# Antibody Fv mutants against 7,8-dihydroneopterin aldolase

The target is 7,8-dihydroneopterin aldolase from a Gemmatimonadota bacterium.

Target sequence: MSELARITLSDMGVMGFHGHLAAEKELGQRFELDVELYVDVDAAGESDNLDDAVNYEKVYKLVESIVADNRFNLLEALATEIADTVYEEFDVEGLTLRIRKPHVPYCPNLGHVEIEVERGRTAE

Starting Fv, numbered sequentially along each chain: VH: EVQLVQSGPELKKPGASVKVSCKASGYTFTDYGINWVRQAPGQGLEWMGWILPFSGITTYADDFKGRFVFSLDTSVSTAYLQISSLKAEDTAVYYCERGGVESNWGQGTLVTVSS VL: DIQVTQSPSSLSASVGDRVTITCITSTDVRSNINWYQQKPGKVPKLLISGANYLLPGVPSRFSGSGSGTDFTLTISSLQPEDVATYYCLQNKRLRGTFGQGTKVEIK

Computed backbone of the complex, before any changes:
Amino acid sequence: MSELARITLSDMGVMGFHGHLAAEKELGQRFELDVELYVDVDAAGESDNLDDAVNYEKVYKLVESIVADNRFNLLEALATEIADTVYEEFDVEGLTLRIRKPHVPYCPNLGHVEIEVERGRTAE
Amino acid sequence: EVQLVQSGPELKKPGASVKVSCKASGYTFTDYGINWVRQAPGQGLEWMGWILPFSGITTYADDFKGRFVFSLDTSVSTAYLQISSLKAEDTAVYYCERGGVESNWGQGTLVTVSS
Amino acid sequence: DIQVTQSPSSLSASVGDRVTITCITSTDVRSNINWYQQKPGKVPKLLISGANYLLPGVPSRFSGSGSGTDFTLTISSLQPEDVATYYCLQNKRLRGTFGQGTKVEIK
């Protein structure tokens, strides 16, 4: 079993128009995301070649565009779309995606709601 | 005031190439993907593919892998569609469309392929 | 590529009629469906985003519903200016597929 390295994109803030309420779809809000990419440590380490490594700048920009360019009713649907797209487009062993929604209607003292999804091989 | 302005109509012979341009204004070009859409005379819309200007990530629909190439010049906020080895069935209006939560379409470019 | 079957391919109805257009996808696309209107000689116009969100400026007689594989565009009371061809587009995972279109005419 090959050893995995983890690349973490942390605290990505993106304006998006997701939610089931009309105000959320019209006005938007700032979502915060983490993306963990699990890659084969031997492949990237041996070549020291950018073309052989996962380009996390491209992952960042793709995730940003998905959040900004779509409307979903449910945070789970947005998370699934991001995770599936990144997993399909990039050659990673696995990924973990977290999305935080900072403003929860009718729950004023709640700091945020977070959804976490996984694809492929993650740690362990 | 988002505008996508496409190059003018083209008349080509089979086997030639054409390059359609789509110049964007009124927004930050690199923030949104550009879709390319074909509509043959009297027919429906066909999604050809998508390009994300900042990253260069491209996706082509299955029927458009090969002779159809998307490209960009971010210095002039312009997307391009190049079609090589033109065939009569390539005769159509080609649209660029800015993706996102609001949709903006170019005016279309008629490409006519005729001997 | 995900297949999209739109029905009917054409319809003719009277002013004031309720019109329903359906769009069925070959796989689950969740809510990744947009609806477009194209009037003769014009560029397409986005009416509905994310299956059910009506864009600003679109008349309230238009509505969208559905999730998964079955989607519907409804015009609650057809008006003369609604004569157009209507398209659904699935756009799951950055890959689009248009339905074949539904031409709507007034009797």

Every structure and outcome here is computed, not measured, with each effect drawn from a comparison of predicted interfaces.

Mutant 1. The mutations are heavy V101L + light N52D + light L94V, in CDR-H3, CDR-L2 and CDR-L3. The template, meaning the best design so far, is the starting Fv, which has no reliable placement on the target and so no contacts to read. Modelled against the target, the mutant shows a loss in affinity, and the template stays. The mutant is not placed reliably either, which leaves the loss unexplained.

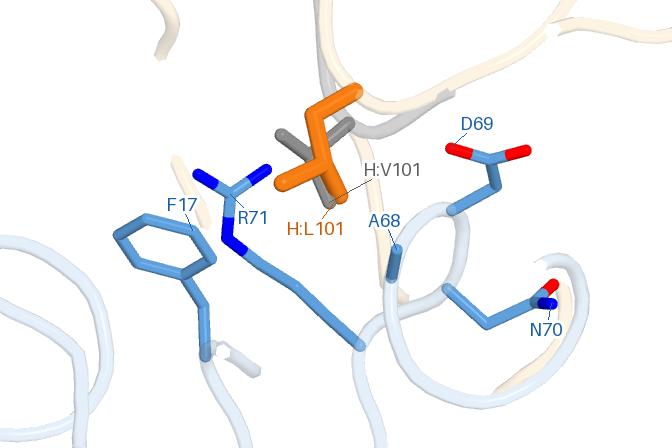
Heavy V101L, with the old side chain in gray, the new one in orange, and target F17, A68, D69, N70 and R71 in blue. Each close-up shows one of several predicted models, with close polar atoms joined by dashes; the description keeps to bonds found in a majority of the models.

Mutant 2. Light Y53F removes the hydroxyl from a CDR-L2 tyrosine whose contacts are unknown. With this mutation on the binder, predicted affinity increases, and the mutant becomes the template. The Fv now settles into a definite position, with light F53 against target K25, E26 and R71. A flat ring plausibly suits the carbon stretches of these long, charged side chains. With no trustworthy earlier structure, it is unclear why losing the hydroxyl helps in this background.

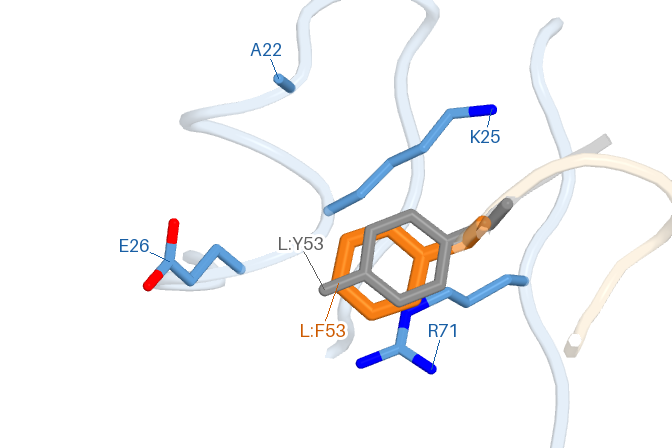
Light Y53F with target A22, K25, E26 and R71.

Mutant 3. Heavy G99H adds an imidazole ring in CDR-H3, where the glycine only grazes target D69. Placed in the template, it leaves predicted binding about where it was and is not kept. The histidine also just brushes D69, so the added side chain seems to find little to do.

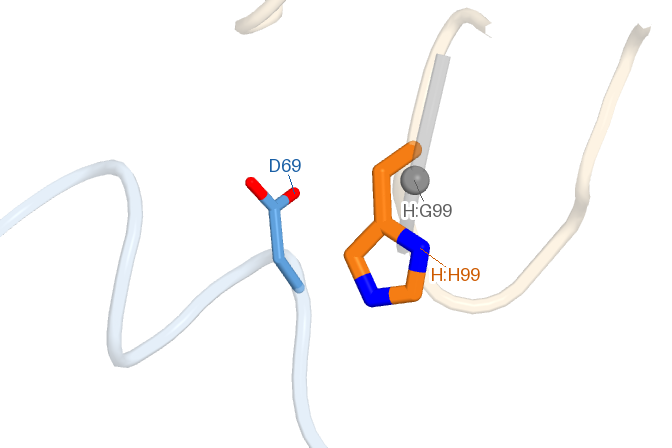
Heavy G99H with target D69.

Mutant 4. Light S31W puts tryptophan in place of a CDR-L1 serine that is in faint contact with target N73. Against the target, the computed result is a large loss in affinity, and the template stays. The Fv no longer has a dependable placement. One possible reading is that the space beside N73 admits a serine but not a bulky indole.

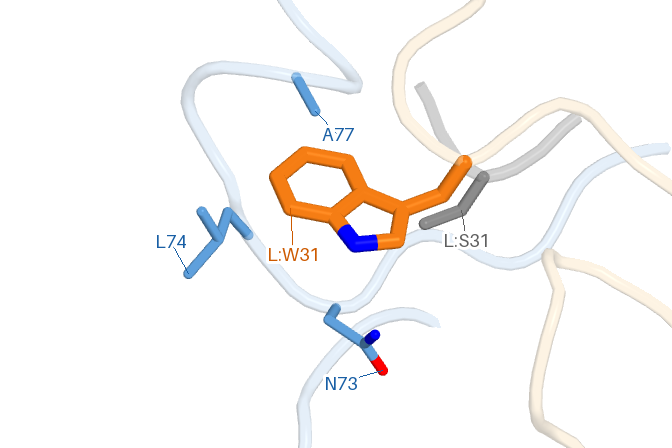
Light S31W with target N73, L74 and A77.

Mutant 5. Light N91H changes a CDR-L3 asparagine that only just reaches target N70 and E81. Predicted affinity rises relative to the template, and the mutation is carried forward. Light H91 hydrogen-bonds to target N70, and farther along the loop light L94 gains packing against target E89. The ring probably presents a polar nitrogen at a better distance or angle than the amide does.

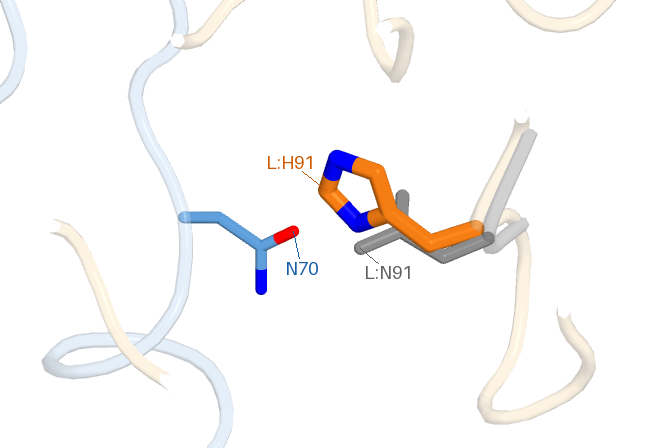
Light N91H with target N70.

Mutant 6. The mutations are heavy V101E + light F53W + light R93Y. Heavy V101, in CDR-H3, rests against target F17, D69, N70 and R71, and its backbone hydrogen-bonds to R71. Light F53 lies on target K25, E26 and R71. Light R93, in CDR-L3, forms a salt bridge with target E88, leans on D84 and bonds to E81 through its own backbone. Placed in the template, the set shifts predicted binding sharply for the worse and is dropped. The complex becomes too uncertain to read. Plausible causes are a negative charge beside target D69, an oversized ring at light 53 and the missing salt bridge, but they cannot be separated.

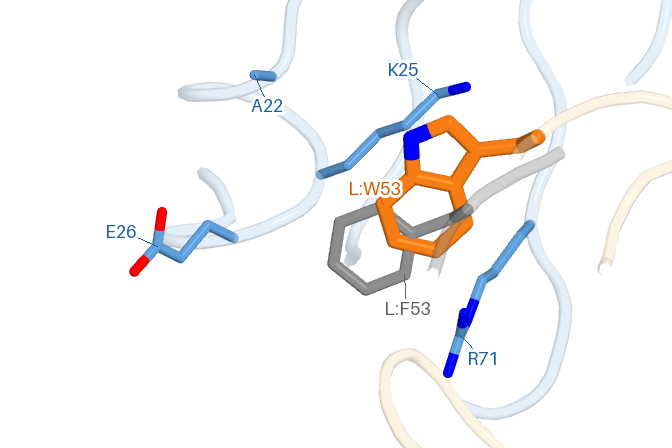
Light F53W with target A22, K25, E26 and R71.

Mutant 7. The mutations are heavy G100S + light R30H + light N32L. In CDR-H3, heavy G100 skims target D69. In CDR-L1, light R30 contacts target A77 and forms a salt bridge with E81, while light N32 sits against target F72 and hydrogen-bonds to E81. Modelled against the target, the mutant shows a gain in affinity and becomes the template. Heavy S100 hydrogen-bonds through its backbone to target D69 and also bonds to that residue's backbone. Light H30 packs against target F72 and A77, and light L32 against N70 and F72. Elsewhere, heavy L52 meets target L62, heavy I57 meets target E89 and light S31 bonds to target N73, while light N52 loses its hydrogen bond to target K25. Fuller packing around F72 and the new hydrogen bonds may outweigh the polar contacts given up at E81, though no single mutation can be credited.

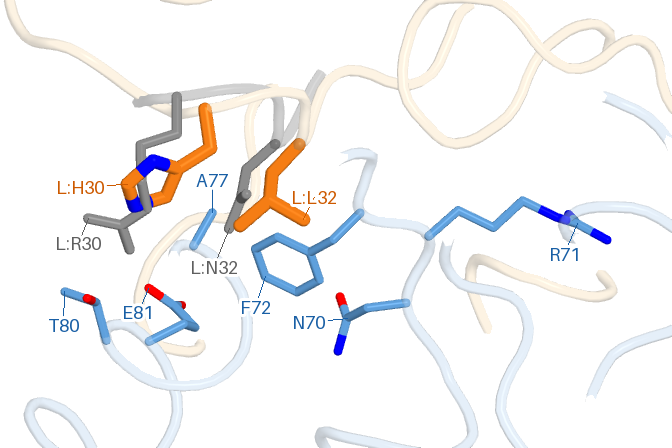
Light R30H + light N32L with target N70, R71, F72, A77, T80 and E81.

Mutant 8. The mutations are heavy S55A + heavy I57E + light F53Y. In CDR-H2, heavy S55 touches target K58 and bonds to it through the serine's backbone, and heavy I57 lies against target L62, E89 and F90. Light F53 covers target K25, E26 and R71. With these mutations on the binder, predicted affinity decreases, and the template stays. Heavy A55 still touches K58 but loses the bond. Heavy E57 trades the isoleucine's packing for a salt bridge with target K58 and sits near the like charge of target E89. Heavy D31 loses both a salt bridge with target K61 and a close approach to target E64. Light Y53 keeps the ring's contacts, so suspicion falls on CDR-H2, where a carboxylate seems ill suited to the patch formed by target L62, E89 and F90.

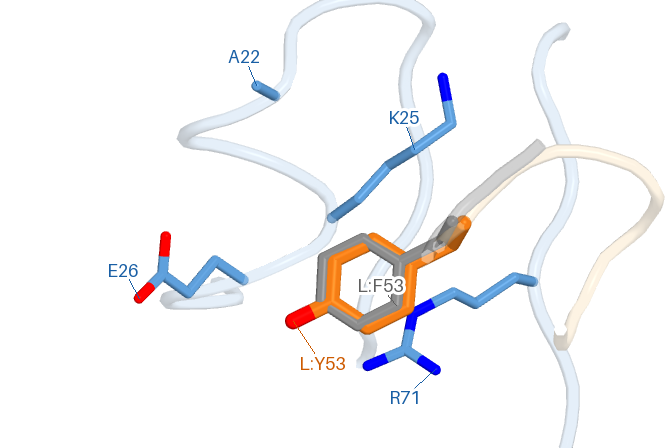
Light F53Y with target A22, K25, E26 and R71.

Mutant 9. Heavy G99H returns in the current background, where the glycine still makes only marginal contact with target D69. Placed in the template, it leaves expected binding essentially unchanged and is not kept. This time heavy H99 hydrogen-bonds to target N70. Light H91 gains packing on N70, light L32 exchanges that residue for target E81, and heavy S100 loses its bond to the backbone of target D69. The gains and losses appear to cancel.

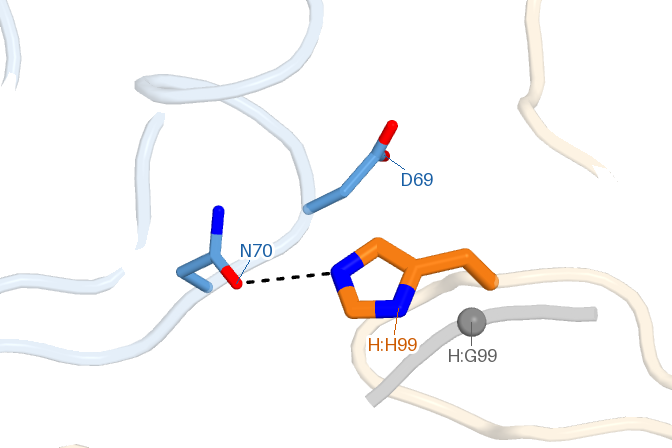
Heavy G99H with target D69 and N70.

Mutant 10. Light L55F enlarges a CDR-L2 leucine that lightly brushes target R71. Against the target, the computed result is no real change in affinity, and the template stays. Light F55 makes no lasting contact with the target, although light L32 picks up packing on target E81. Light 55 probably lies too far out on the rim for a ring to help.

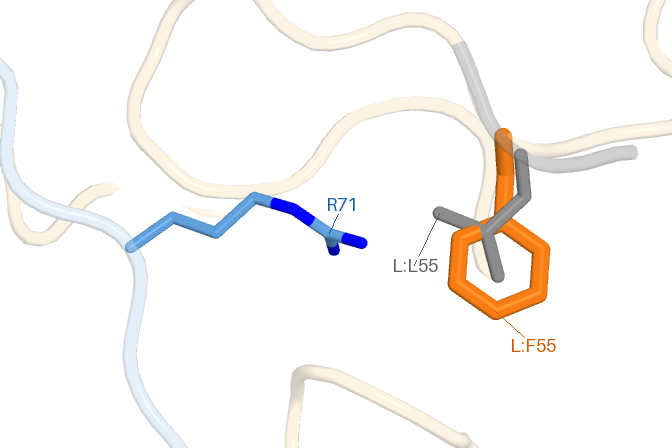
Light L55F with target R71.

Mutant 11. The mutations are light L32N + light I33V + light F53Y. Light L32 rests on target N70 and F72, its neighbor I33 has no consistent target contact, and light F53 lies on target K25, E26 and R71. Predicted affinity falls steeply relative to the template, and the set is dropped. Light N32 keeps F72 but loses N70, and heavy S100 loses its bond to the backbone of target D69. Light V33 stays off the target, and light Y53 keeps the ring's partners. Losing the leucine's nonpolar packing is a likely cause, but the smaller valine could also alter how CDR-L1 is supported.

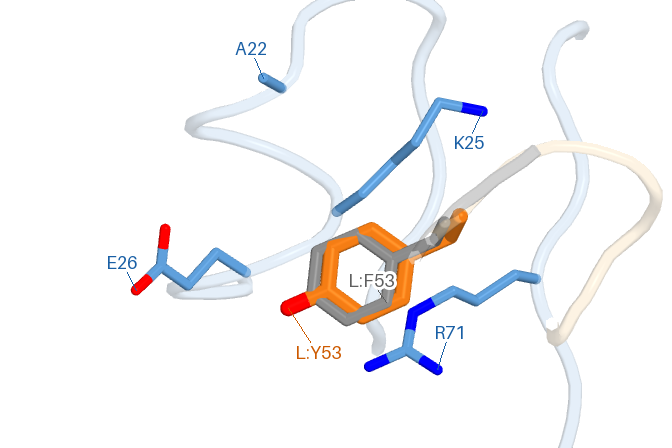
Light F53Y with target A22, K25, E26 and R71.

Mutant 12. Light F53V swaps the ring lying on target K25, E26 and R71 for a short, branched side chain. Placed in the template, it gives a large unfavorable shift in predicted binding and is not kept. Light V53 reaches K25 and R71 but not E26. Heavy L52 comes off target K61, and heavy S100 loses its bond to the backbone of target D69. Light S31 gains a bond to the backbone of target R71 and heavy D31 is no longer close to target E64, but these changes do not compensate. Valine seems too small for the site, and the distant effects suggest that the ring helps seat the whole Fv.

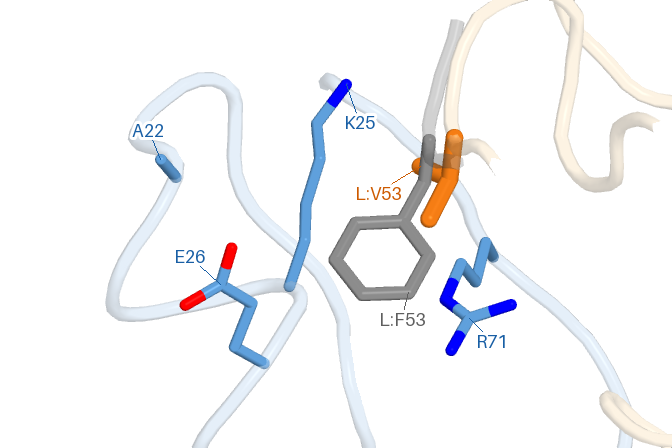
Light F53V with target A22, K25, E26 and R71.

Mutant 13. The mutations are heavy Y32S + heavy G99K + light F53Y. Heavy Y32, in CDR-H1, packs against target D69, which heavy G99 merely grazes, and light F53 sits on target K25, E26 and R71. Modelled against the target, the mutant shows a gain in affinity and becomes the template. Heavy S32 scarcely reaches D69, heavy K99 hydrogen-bonds to target N70, and light Y53 retains the ring's contacts. Light L32 adds target E81, while heavy S100 loses its bond to the backbone of D69. Histidine at heavy 99 also bonds to N70 without a predicted gain, so that bond alone is an unlikely explanation. A positive charge near acidic D69 may help, as may the room freed at heavy 32, but neither is tested alone.

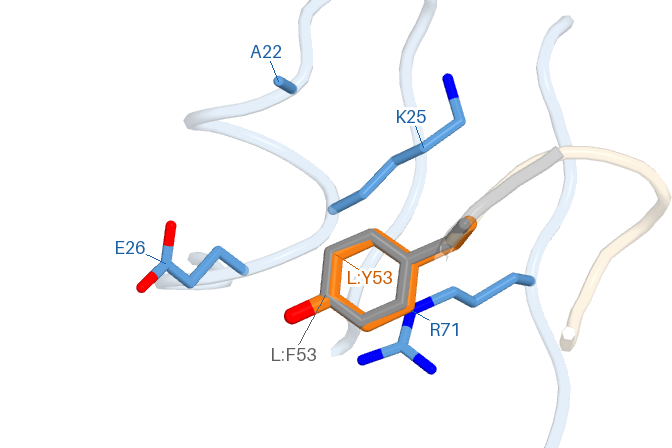
Light F53Y with target A22, K25, E26 and R71.

Mutant 14. The mutations are heavy S32Q + heavy L52T + heavy F54Y. Heavy S32 is in slight contact with target D69. In CDR-H2, heavy L52 lies on target K61 and L62, and heavy F54 on target E57 and K61. With these mutations on the binder, predicted affinity decreases, and the template stays. Heavy Q32 gains a hydrogen bond to D69, but neither heavy T52 nor heavy Y54 holds a contact. The bonds from heavy S55 to target K58 and from heavy K99 to target N70 also go. The likely cost is CDR-H2 loosening from the target helix, though the responsible mutation is not isolated.

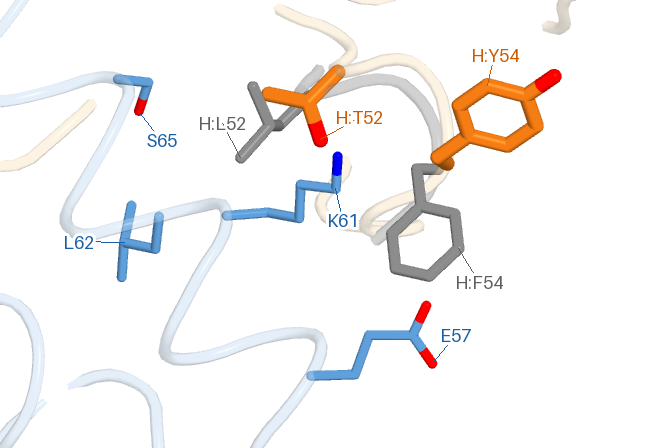
Heavy F54Y + heavy L52T with target E57, K61, L62 and S65.

The best design overall is mutant 13, which has a confidently modelled interface and is predicted to bind far better than the start. It carries heavy Y32S + heavy G99K + heavy G100S + light R30H + light N32L + light N91H, with light 53 back at its original tyrosine.

Final Fv: VH: EVQLVQSGPELKKPGASVKVSCKASGYTFTDSGINWVRQAPGQGLEWMGWILPFSGITTYADDFKGRFVFSLDTSVSTAYLQISSLKAEDTAVYYCERKSVESNWGQGTLVTVSS VL: DIQVTQSPSSLSASVGDRVTITCITSTDVHSLINWYQQKPGKVPKLLISGANYLLPGVPSRFSGSGSGTDFTLTISSLQPEDVATYYCLQHKRLRGTFGQGTKVEIK

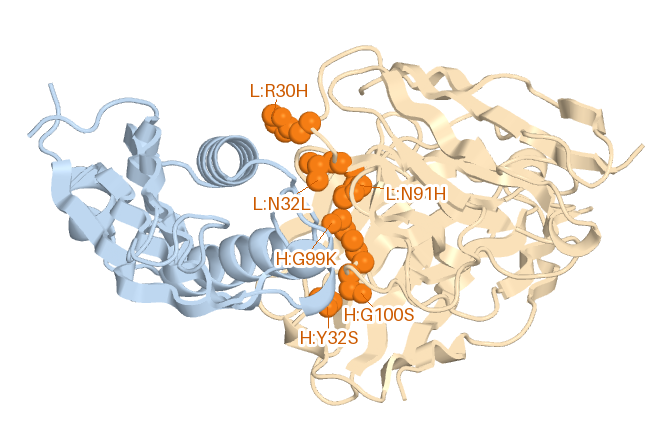
The whole final complex, with the target in pale blue, the binder in pale orange and the side chains that differ from the start as orange spheres.

The predictions favor a binder that surrounds the target stretch from D69 to N73 with both packing and hydrogen bonds. Heavy V101 covers target F17 and D69 through R71, while light L32 and light H30 pack around target F72. Polar side chains supply the bonds: light H91 and heavy K99 to target N70, light framework S49 to target R71, and a small serine at light 31 to target N73. Among these, only light H91 has a predicted benefit shown by introducing it alone. Light 53 calls for an aromatic ring across target K25, E26 and R71, with phenylalanine preferred in the starting background and tyrosine making the same contacts in later ones.

On the neighboring helices, the models favor nonpolar side chains at heavy 52, 54 and 57, which together cover target E57, K61, L62 and F90, with heavy S55 bonding to target K58. Light L94 rests on target L62, T85 and E89, and the positive charge of light R93 pairs with target D84 and E88.

The predictions argue most directly against tryptophan at light 31 and valine at light 53. Less certainly, because these mutations come in groups, they disfavor acids at heavy 57 and 101, more polar residues at heavy 52 and 54 or light 32, tryptophan at light 53, and giving up light R93. Histidine at heavy 99 and phenylalanine at light 55 bring no expected gain.